# Editing a minibinder against an Acidobacteriota peptidase A2 domain-containing protein

Target sequence (possibly one domain of the full protein): MAHTFSFRIKHDYDTTKTGITIPVELTDGSNVVQIDAKLDTGASFCIFERAYGEMLGLNVEGGAQALVSTANSTFQAFGHWLTMTALGFQFDVMVYFAADENIRRSVLGRRGFIDQLRLCLIEHDGELYVSKYDDE

Starting minibinder, 88 residues: QNYPEVTFYLEYEDADGNLKEMEATIDEDGDILVPFLNGDPSPDMDLYLDDDTLVVEIDGETFEFPLDVEEAEITVDGQTLFVRKLPN

A model of the two together, with the target as the first chain:
């Protein structure tokens, strides 16, 4: 028996680029920043470059303190509860900003982003279909 | 190598007697996020994977434990790291 799903949004992405890029908007309620971030189903958290936190006017180091360790480096990051809008869907989510301005990593992970959604990926056509997890 | 997502609670008392409490989540890419519940990162603190072993470097000491540990208390040169795997 086949399974059928309906999705509210289709996002087309460029298959010639590395990664699946999703335009997102972050806001603290006063300021807004636009970010092209990469969908990463292997990442547990949303992590963004310091510059975006600064563009929001945040005291980046005023967030919840964390360390992030990757294969290449260990760096400080700071968590902020923000509102994210992506593809017309809005989330309140804890996101982390790298403290070191040289960290060039902006990724959308499982906790707070992917776990809020239903996703269908058709890489052959560069298509990502999206709905909120509880949308019929 | 893909890792199962796992989170540990870590507790460490530094040489000054300050308690540090943190969680370490290893994601499927092998990256580690370590929010601090109490205290601040020590200078030169680092965490990394060596195969299925989590290595924690704090205050010049090295602590190691496997990712399948449920609970451990590891003492190196009089300094102790307490480790507990958290449920998902």
């Amino acid at each position: 028996m086949a399974h059928t799903f309906s999705f509210r949004i289709k996002h087309d992405y460029d298959t010639t680029k590395t990664g699946i890029t999703i335009p997102v908007e972050l806001t603290d309620g006063s300021n807004v920043v636009q970010i092209d971030a990469k969908l990463d189903t292997g990442a547990s958290f949303c992590i963004f470059e310091r510059a975006y936190g600064e563009m929001l006017g945040l005291n980046v180091e005023g967030g919840a303190q964390a360390l992030v360790s990757t294969a290449n480096s260990t760096f400080q990051a700071f968590g902020h509860w923000l509102t994210m809008t992506a593809l017309g869907f809005q989330f309140d989510v804890m996101v982390y900003f790298a403290a070191d301005e040289n960290i060039r990593r902006s990724v959308l992970g499982r906790r707070g982003f992917i776990d809020q959604l239903r996703l269908c990926l058709i890489e052959h056509d560069g298509e990502l279909y999206v709905s909120k997890y509880d949308d019929e | 190598q893909n890792y199962p997502e796992v989170t540990f609670y870590l507790e460490y008392e530094d040489a000054d007697g300050n308690l540090k409490e943190m969680e370490a989540t290893i994601d499927e890419d092998g990256d580690i996020l370590v929010p601090f519940l109490n205290g601040d990162p020590s200078p030169d603190m680092d965490l990394y994977l060596d195969d299925d072993t989590l290595v924690v470097e704090i205050d010049g000491e090295t602590f190691e434990f496997p990712l399948d540990v449920e609970e451990a208390e590891i003492t190196v040169d009089g300094q102790t790291l307490f480790v507990r795997k958290l449920p998902n």

The site on this peptidase A2 domain-containing protein has two parts. One is a target strand, Gln65 to Thr70, whose backbone pairs with binder strand 3. Beside it, target Phe45, Val68 and Tyr96 form a hydrophobic patch. The other is the target loop around Gly42, Ala43 and Ser44, which meets binder residues 27 to 29. Nearby, target Arg105, Arg110 and Arg111 form salt bridges with acidic binder residues.

All structures and outcomes here are computed, and none has been confirmed by experiment. Each candidate is built on the best design so far, called the template, and compared with it.

## 1. Glu5Gln, Glu28Thr and Tyr48Phe

With Glu5Gln, Glu28Thr and Tyr48Phe, predicted binding is far weaker, and the binder cannot be placed reliably. In the template, binder Glu5 pairs with target Arg111 and binder Glu28 with target Arg110, while binder Tyr48 only grazes target Ser69. Removing both charges is a plausible cause, though the edits are not separated. The starting design remains the template.

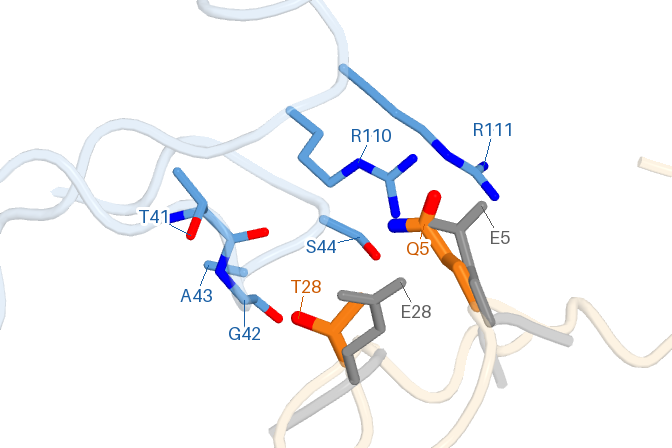
Glu28Thr and Glu5Gln laid onto the earlier pose near target Gly42, Ser44, Arg110 and Arg111, with old side chains gray, new ones orange and target residues blue. Throughout, dashed lines are the polar contacts of just the one model drawn; the description keeps to bonds found in a majority of the models.

## 2. Asp31Gly

Asp31Gly gives a far poorer predicted binder with no dependable pose, and is dropped. Binder Asp31 rests against target Thr70 and forms a salt bridge with target Arg105. Glycine can do neither, and its flexibility may also loosen strand 3.

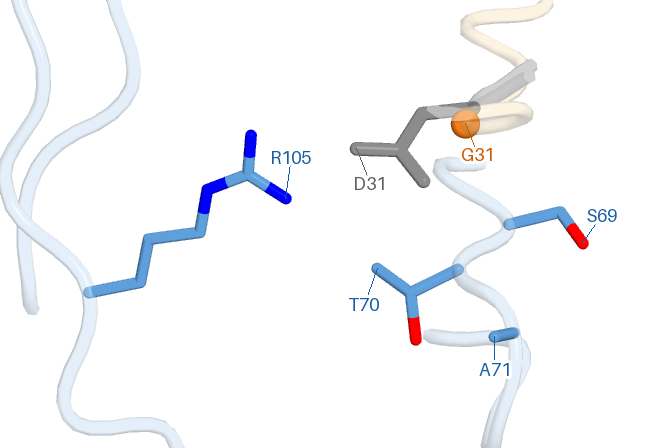
Asp31Gly beside target Ser69, Thr70, Ala71 and Arg105.

## 3. Asp31Ile, Phe36Gln and Asp40Tyr

The combination of Asp31Ile, Phe36Gln and Asp40Tyr is strongly disfavored by the calculation, and its placement is uncertain. Isoleucine suits a strand but cannot replace the salt bridge to target Arg105. The other edits alter binder Phe36, which lies against target Leu67, and binder Asp40, which touches target Gln65. Any of them could contribute, and the template stays.

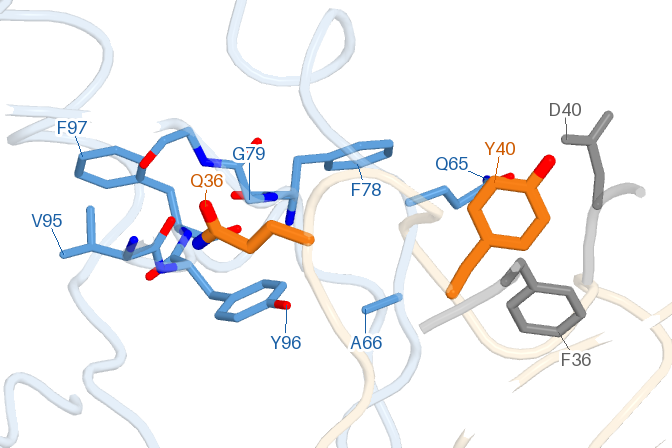
Phe36Gln and Asp40Tyr laid onto the earlier pose, with target Gln65, Ala66, Phe78 and Tyr96.

## 4. Leu33Arg

Predicted affinity falls steeply with Leu33Arg, so it is discarded. Binder Leu33 sits on target Phe45, Val68 and Tyr96. No trustworthy pose emerges for arginine, probably because burying a charge against that hydrophobic patch is costly.

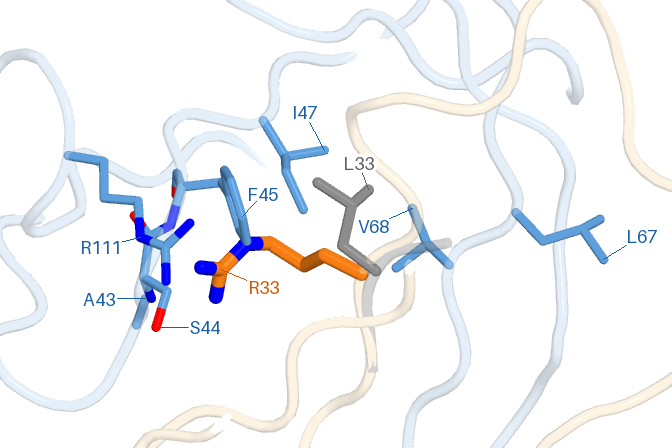
Leu33Arg laid onto the earlier pose near target Phe45, Ile47 and Val68.

## 5. Leu47Phe

Predicted affinity rises with Leu47Phe. On binder strand 4, Leu47 offers only a backbone hydrogen bond to target Ser69. Phenylalanine keeps that bond and also reaches target Leu67, so the larger ring plausibly covers this hydrophobic side chain better.

Some packing is lost elsewhere: binder Ile32, Val34 and Asp46 no longer press against target Ser69, Leu67 and Thr74, respectively. This candidate becomes the template.

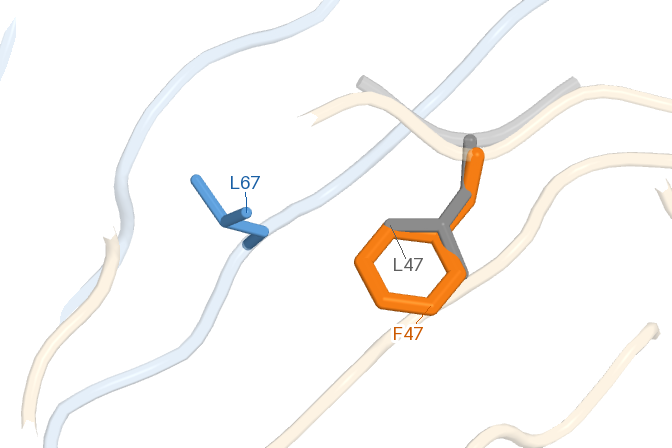
Leu47Phe beside target Leu67.

## 6. Asp27Gln

Asp27Gln makes a poorer predicted binder and is not kept. Binder Asp27, on strand 2, fits against target Gly42, Ala43 and Ser44. Glutamine hydrogen-bonds to the backbone of target Ser44 but loses touch with Gly42. The shorter side chain seems to fit this loop better.

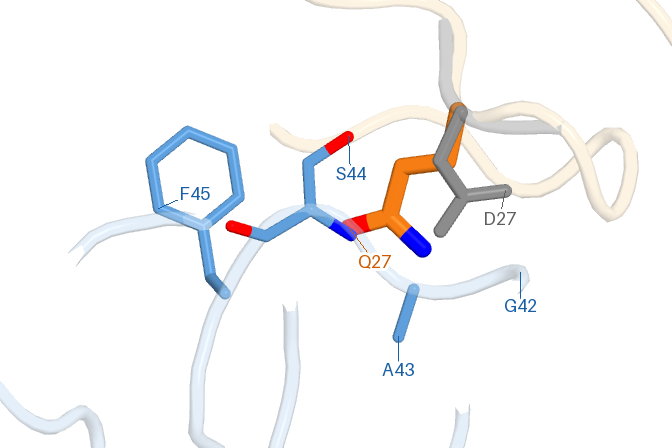
Asp27Gln against target Gly42, Ala43, Ser44 and Phe45.

## 7. Glu28Tyr, Leu33Val and Asp40Ser

With Glu28Tyr, Leu33Val and Asp40Ser, predicted binding is stronger. Binder Tyr28 retains the contacts with target Gly42 and trades the salt bridge to target Arg110 for packing and a hydrogen bond, a common arrangement between tyrosine and arginine.

Binder Val33 still covers target Phe45 and Val68 but falls short of Tyr96. Binder Ser40 only brushes target Gln65, where the aspartate makes a hydrogen bond. No single edit can take the credit, and all three enter the template.

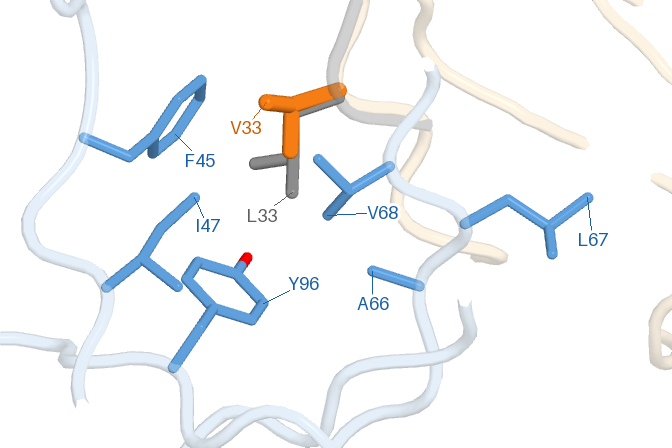
Leu33Val among target Phe45, Val68 and Tyr96.

## 8. Asp27Tyr, Tyr28Arg and Asp29Ser

Asp27Tyr, Tyr28Arg and Asp29Ser together make predicted affinity fall sharply, leaving the pose unresolved. All three binder positions meet target Gly42 in the template. Tyrosine may crowd that loop, and arginine may repel target Arg110. Any relief from removing binder Asp29, which lies near the like-charged target Asp40, is evidently not enough. None of the edits is kept.

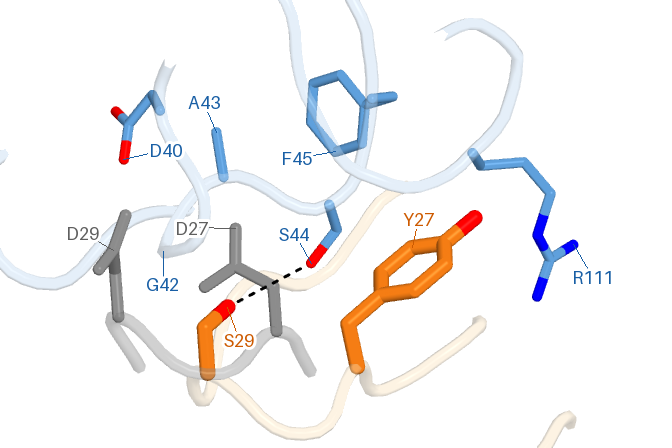
Asp27Tyr and Asp29Ser near target Asp40, Gly42, Ala43 and Ser44.

## 9. Asp31Tyr, Pro35Asn and Asp46Lys

The candidate with Asp31Tyr, Pro35Asn and Asp46Lys is disfavored by the calculation. It does add contacts: binder Tyr31 lies against target Arg105 as well as Thr70, binder Asn35 packs and hydrogen-bonds with target Tyr96, and binder Phe36 leans on target Gln65.

However, binder Lys46 loses the hydrogen bond to target Thr74, binder Asp29 loses its backbone bond to target Gly42, and the negative charge near target Arg105 is gone. These losses may outweigh the gains. The template is unchanged.

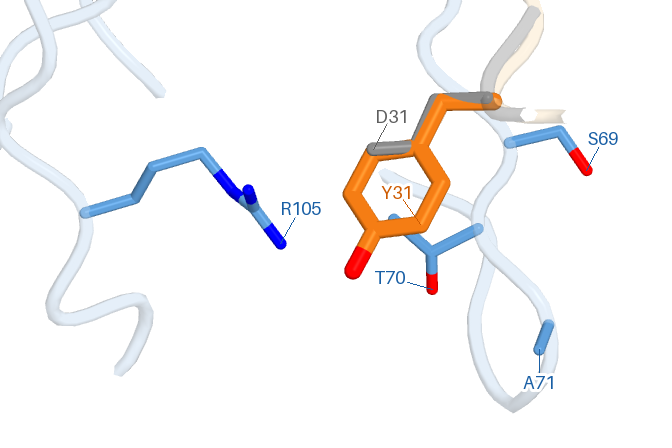
Asp31Tyr beside target Thr70 and Arg105.

## 10. Arg84Glu

Arg84Glu leaves predicted binding about the same. Neither side chain at this position on binder strand 8 makes lasting contact with the target, which probably explains why even a charge reversal matters so little. The template keeps arginine.

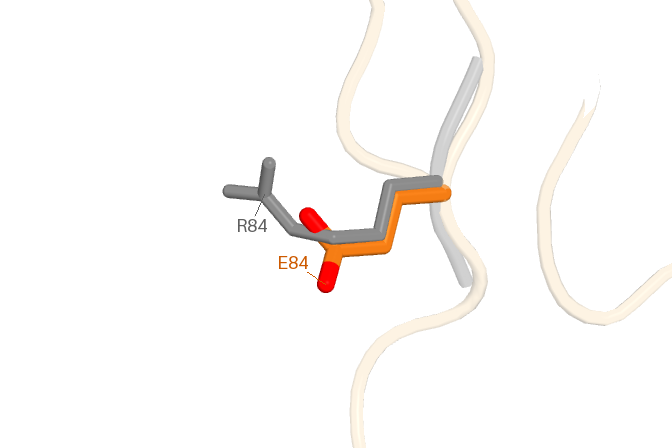
Arg84Glu, with no target residue close enough to draw.

## 11. Phe36Val

Phe36Val yields a much poorer predicted binder and is dropped. The backbone hydrogen bond from this strand 3 position to target Gln65 survives, and binder Glu5 even gains a salt bridge to target Arg110, so the contacts do not explain the result. The ring might support the binder's own structure.

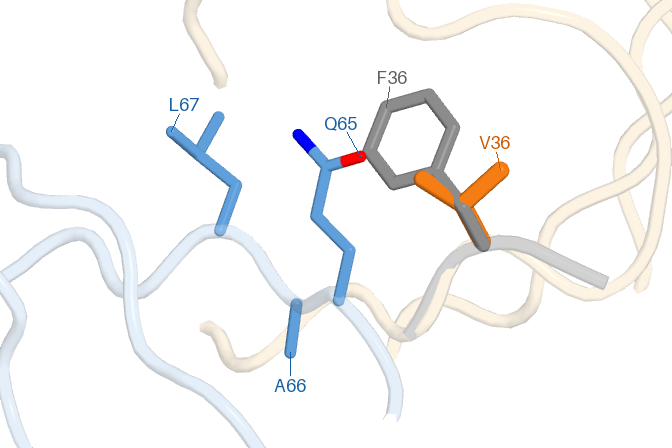
Phe36Val alongside target Gln65, Ala66 and Leu67.

## 12. Lys20Tyr, Pro35Val and Asp51Gly

The set of Lys20Tyr, Pro35Val and Asp51Gly is favored by the calculation. Binder Pro35 only skims the target, whereas Val35 settles against target Tyr96. Binder Phe36 now packs against target Gln65, which also gains hydrogen bonds from binder Ser40 and the backbone of binder Gly39. In exchange, binder Asp29 loses its backbone bond to target Gly42, binder Met45 its packing with target Leu67, and binder Asp46 its bond to target Thr74.

Valine suits a strand better than proline, and binder positions 20 and 51 make no sustained target contact. That makes Pro35Val a tempting explanation, but it is not tested alone. All three edits join the template.

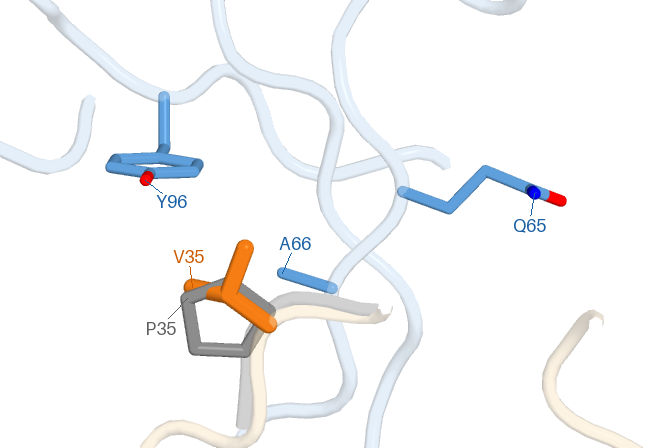
Pro35Val near target Gln65, Ala66 and Tyr96.

## 13. Asp27Glu

With Asp27Glu, predicted binding is much weaker. Binder Glu27 gains a salt bridge to target Arg105 and a hydrogen bond to the target Ser44 backbone, while binder Thr25 gains a bond to target Arg111.

Yet target Gly42 loses its packing with binder residues 27 and 29 and its backbone bond to binder Tyr28. As with glutamine, a longer side chain appears to disturb the fit around Gly42, even with the charge preserved. Aspartate stays.

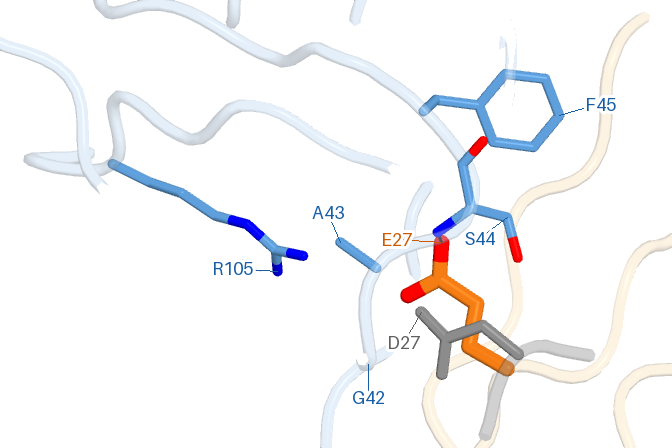
Asp27Glu with target Gly42, Ala43, Ser44 and Arg105.

## 14. Tyr28His

Predicted affinity falls with Tyr28His. Binder His28 rests against target Arg110 but lacks the packing and backbone hydrogen bond that tyrosine makes with target Gly42. This again suggests that close contact with that loop matters, and the template keeps tyrosine.

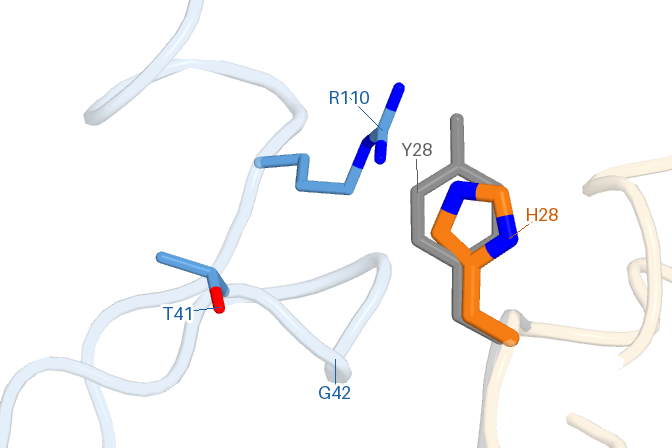
Tyr28His near target Thr41, Gly42 and Arg110.

## 15. Glu5Ser, Asp29Arg and Asp31Lys

Glu5Ser, Asp29Arg and Asp31Lys produce a far poorer predicted binder, with no settled position on the target. Binder Arg29 could in principle pair with target Asp40. However, binder Ser5 cannot form the salt bridges to target Arg110 and Arg111, and binder Lys31 would face the like-charged target Arg105. A charge mismatch is a reasonable inference, and the template stands.

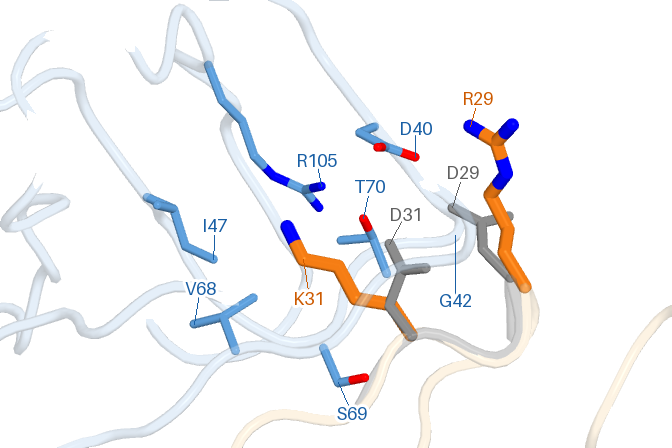
Asp31Lys and Asp29Arg laid onto the earlier pose near target Asp40, Gly42, Thr70 and Arg105.

## 16. Glu5Ser, Asp27Asn and Phe36Met

Combining Glu5Ser, Asp27Asn and Phe36Met is heavily disfavored by the calculation, and the complex is too uncertain to interpret. The binder gives up the acid facing target Arg110 and Arg111, the charge beside the target Gly42 loop, and the ring against target Gln65. Their separate costs are unknown, and none of the edits carries forward.

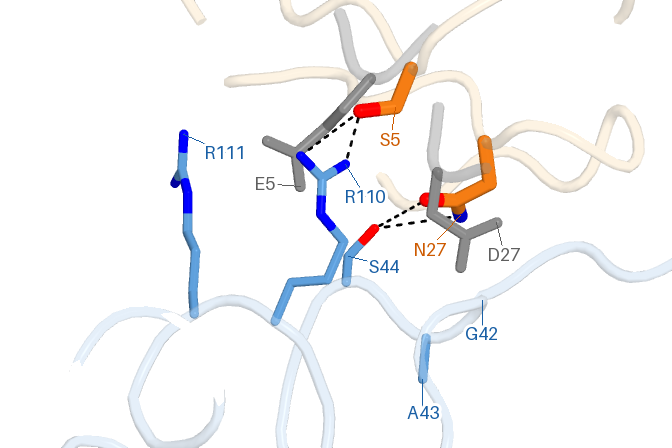
Asp27Asn and Glu5Ser near target Gly42, Ser44, Arg110 and Arg111.

## 17. Ile32Lys

Ile32Lys makes predicted binding far weaker and gives no reliable pose. In the template, binder Ile32 meets target Ser69 only through a backbone hydrogen bond, which lysine could also make, so contacts alone offer no explanation. Isoleucine may help hold strand 3 in shape, and it is retained.

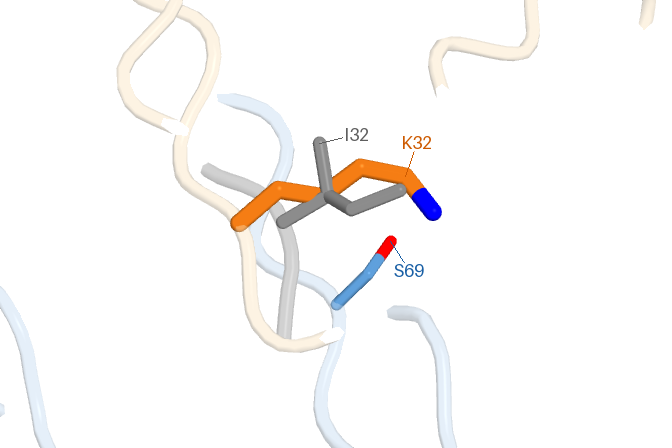
Ile32Lys beside target Ser69.

## 18. Tyr28Glu, Ile32Val and Val34Ala

Predicted affinity falls a long way with Tyr28Glu, Ile32Val and Val34Ala. All three positions keep their backbone bonds, and binder Glu28 regains its salt bridge to target Arg110. Binder Gly39 loses its bond to target Gln65, while binder Phe36 and Asp46 regain contacts with target Leu67 and Thr74.

These shifts hardly account for so large a drop. Since glutamate at binder position 28 is tolerated in the starting design, the smaller strand 3 side chains may be involved, but this is not isolated. The template stays.

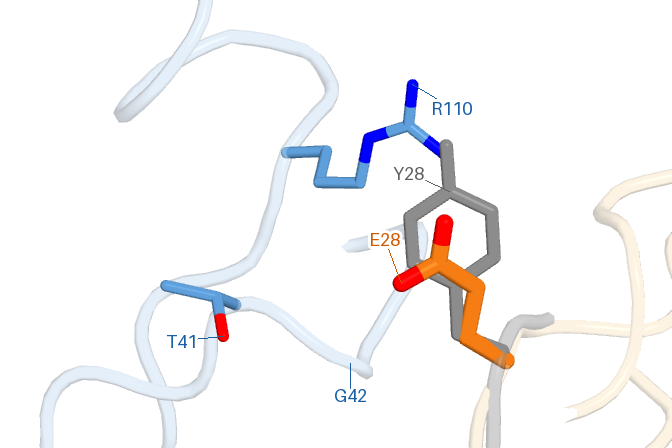
Tyr28Glu near target Thr41, Gly42 and Arg110.

## 19. Glu5Asp, Ile32Leu and Pro41Arg

The candidate carrying Glu5Asp, Ile32Leu and Pro41Arg is a much poorer predicted binder. The shorter binder Asp5 loses the hydrogen bond to target Ser44 and the salt bridges to target Arg110 and Arg111. Binder Leu32 keeps its backbone pairing.

Binder Arg41 bonds to the backbone of target Glu61 and Gly63 and still touches Gln65, but gives up proline's packing against target Leu67 and Gln76. Binder Gly39 and Ser40 lose their bonds to target Gln65, though binder Ser42 gains one. Losses at either end of the interface could be responsible, and the edits are dropped.

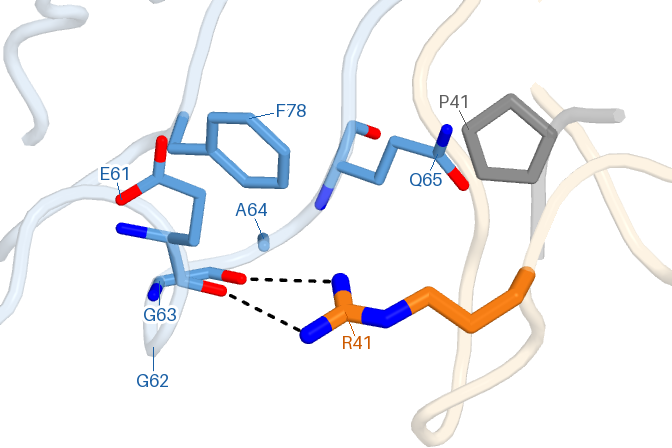
Pro41Arg, with the old binder laid onto the new pose, near target Glu61, Gly63 and Gln65.

## The resulting design

The best design overall is candidate 12: QNYPEVTFYLEYEDADGNLYEMEATIDYDGDIVVVFLNGSPSPDMDFYLDGDTLVVEIDGETFEFPLDVEEAEITVDGQTLFVRKLPN

It carries Lys20Tyr, Glu28Tyr, Leu33Val, Pro35Val, Asp40Ser, Leu47Phe and Asp51Gly. Its predicted binding is far stronger than that of the starting design, and its interface is modelled with confidence.

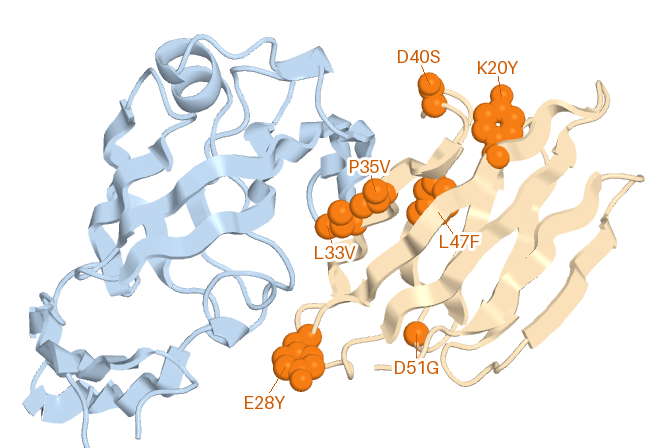
The final complex, with the target pale blue, the binder pale orange and side chains that differ from the start as orange spheres.

## What this target wants from a binder

The predictions favor a strand that pairs with target Ser69, Leu67 and Gln65 through the backbone of binder residues 32, 34 and 36. Its side chains should be hydrophobic: binder Ile32 and Val34, leucine or valine at 33 over target Phe45 and Val68, valine at 35 toward target Tyr96, and phenylalanine at 36. Binder Pro41 and Phe47 cover target Leu67, with Leu47Phe the only gain traced to a single edit.

At the target Gly42 loop, the predictions favor a short aspartate at binder position 27 and tyrosine over histidine at 28. They also favor acids that reach the target's arginines: binder Glu5 for target Arg110 and Arg111, although it is never edited alone, and binder Asp31 for target Arg105.

The changes to avoid, by these calculations, are a longer side chain at binder position 27, a positive charge at 32 or 33, loss of the acid at 31, and loss of the ring at 36. An added hydrogen bond or salt bridge is no assurance of stronger predicted binding, especially when it comes at the expense of the fit around target Gly42.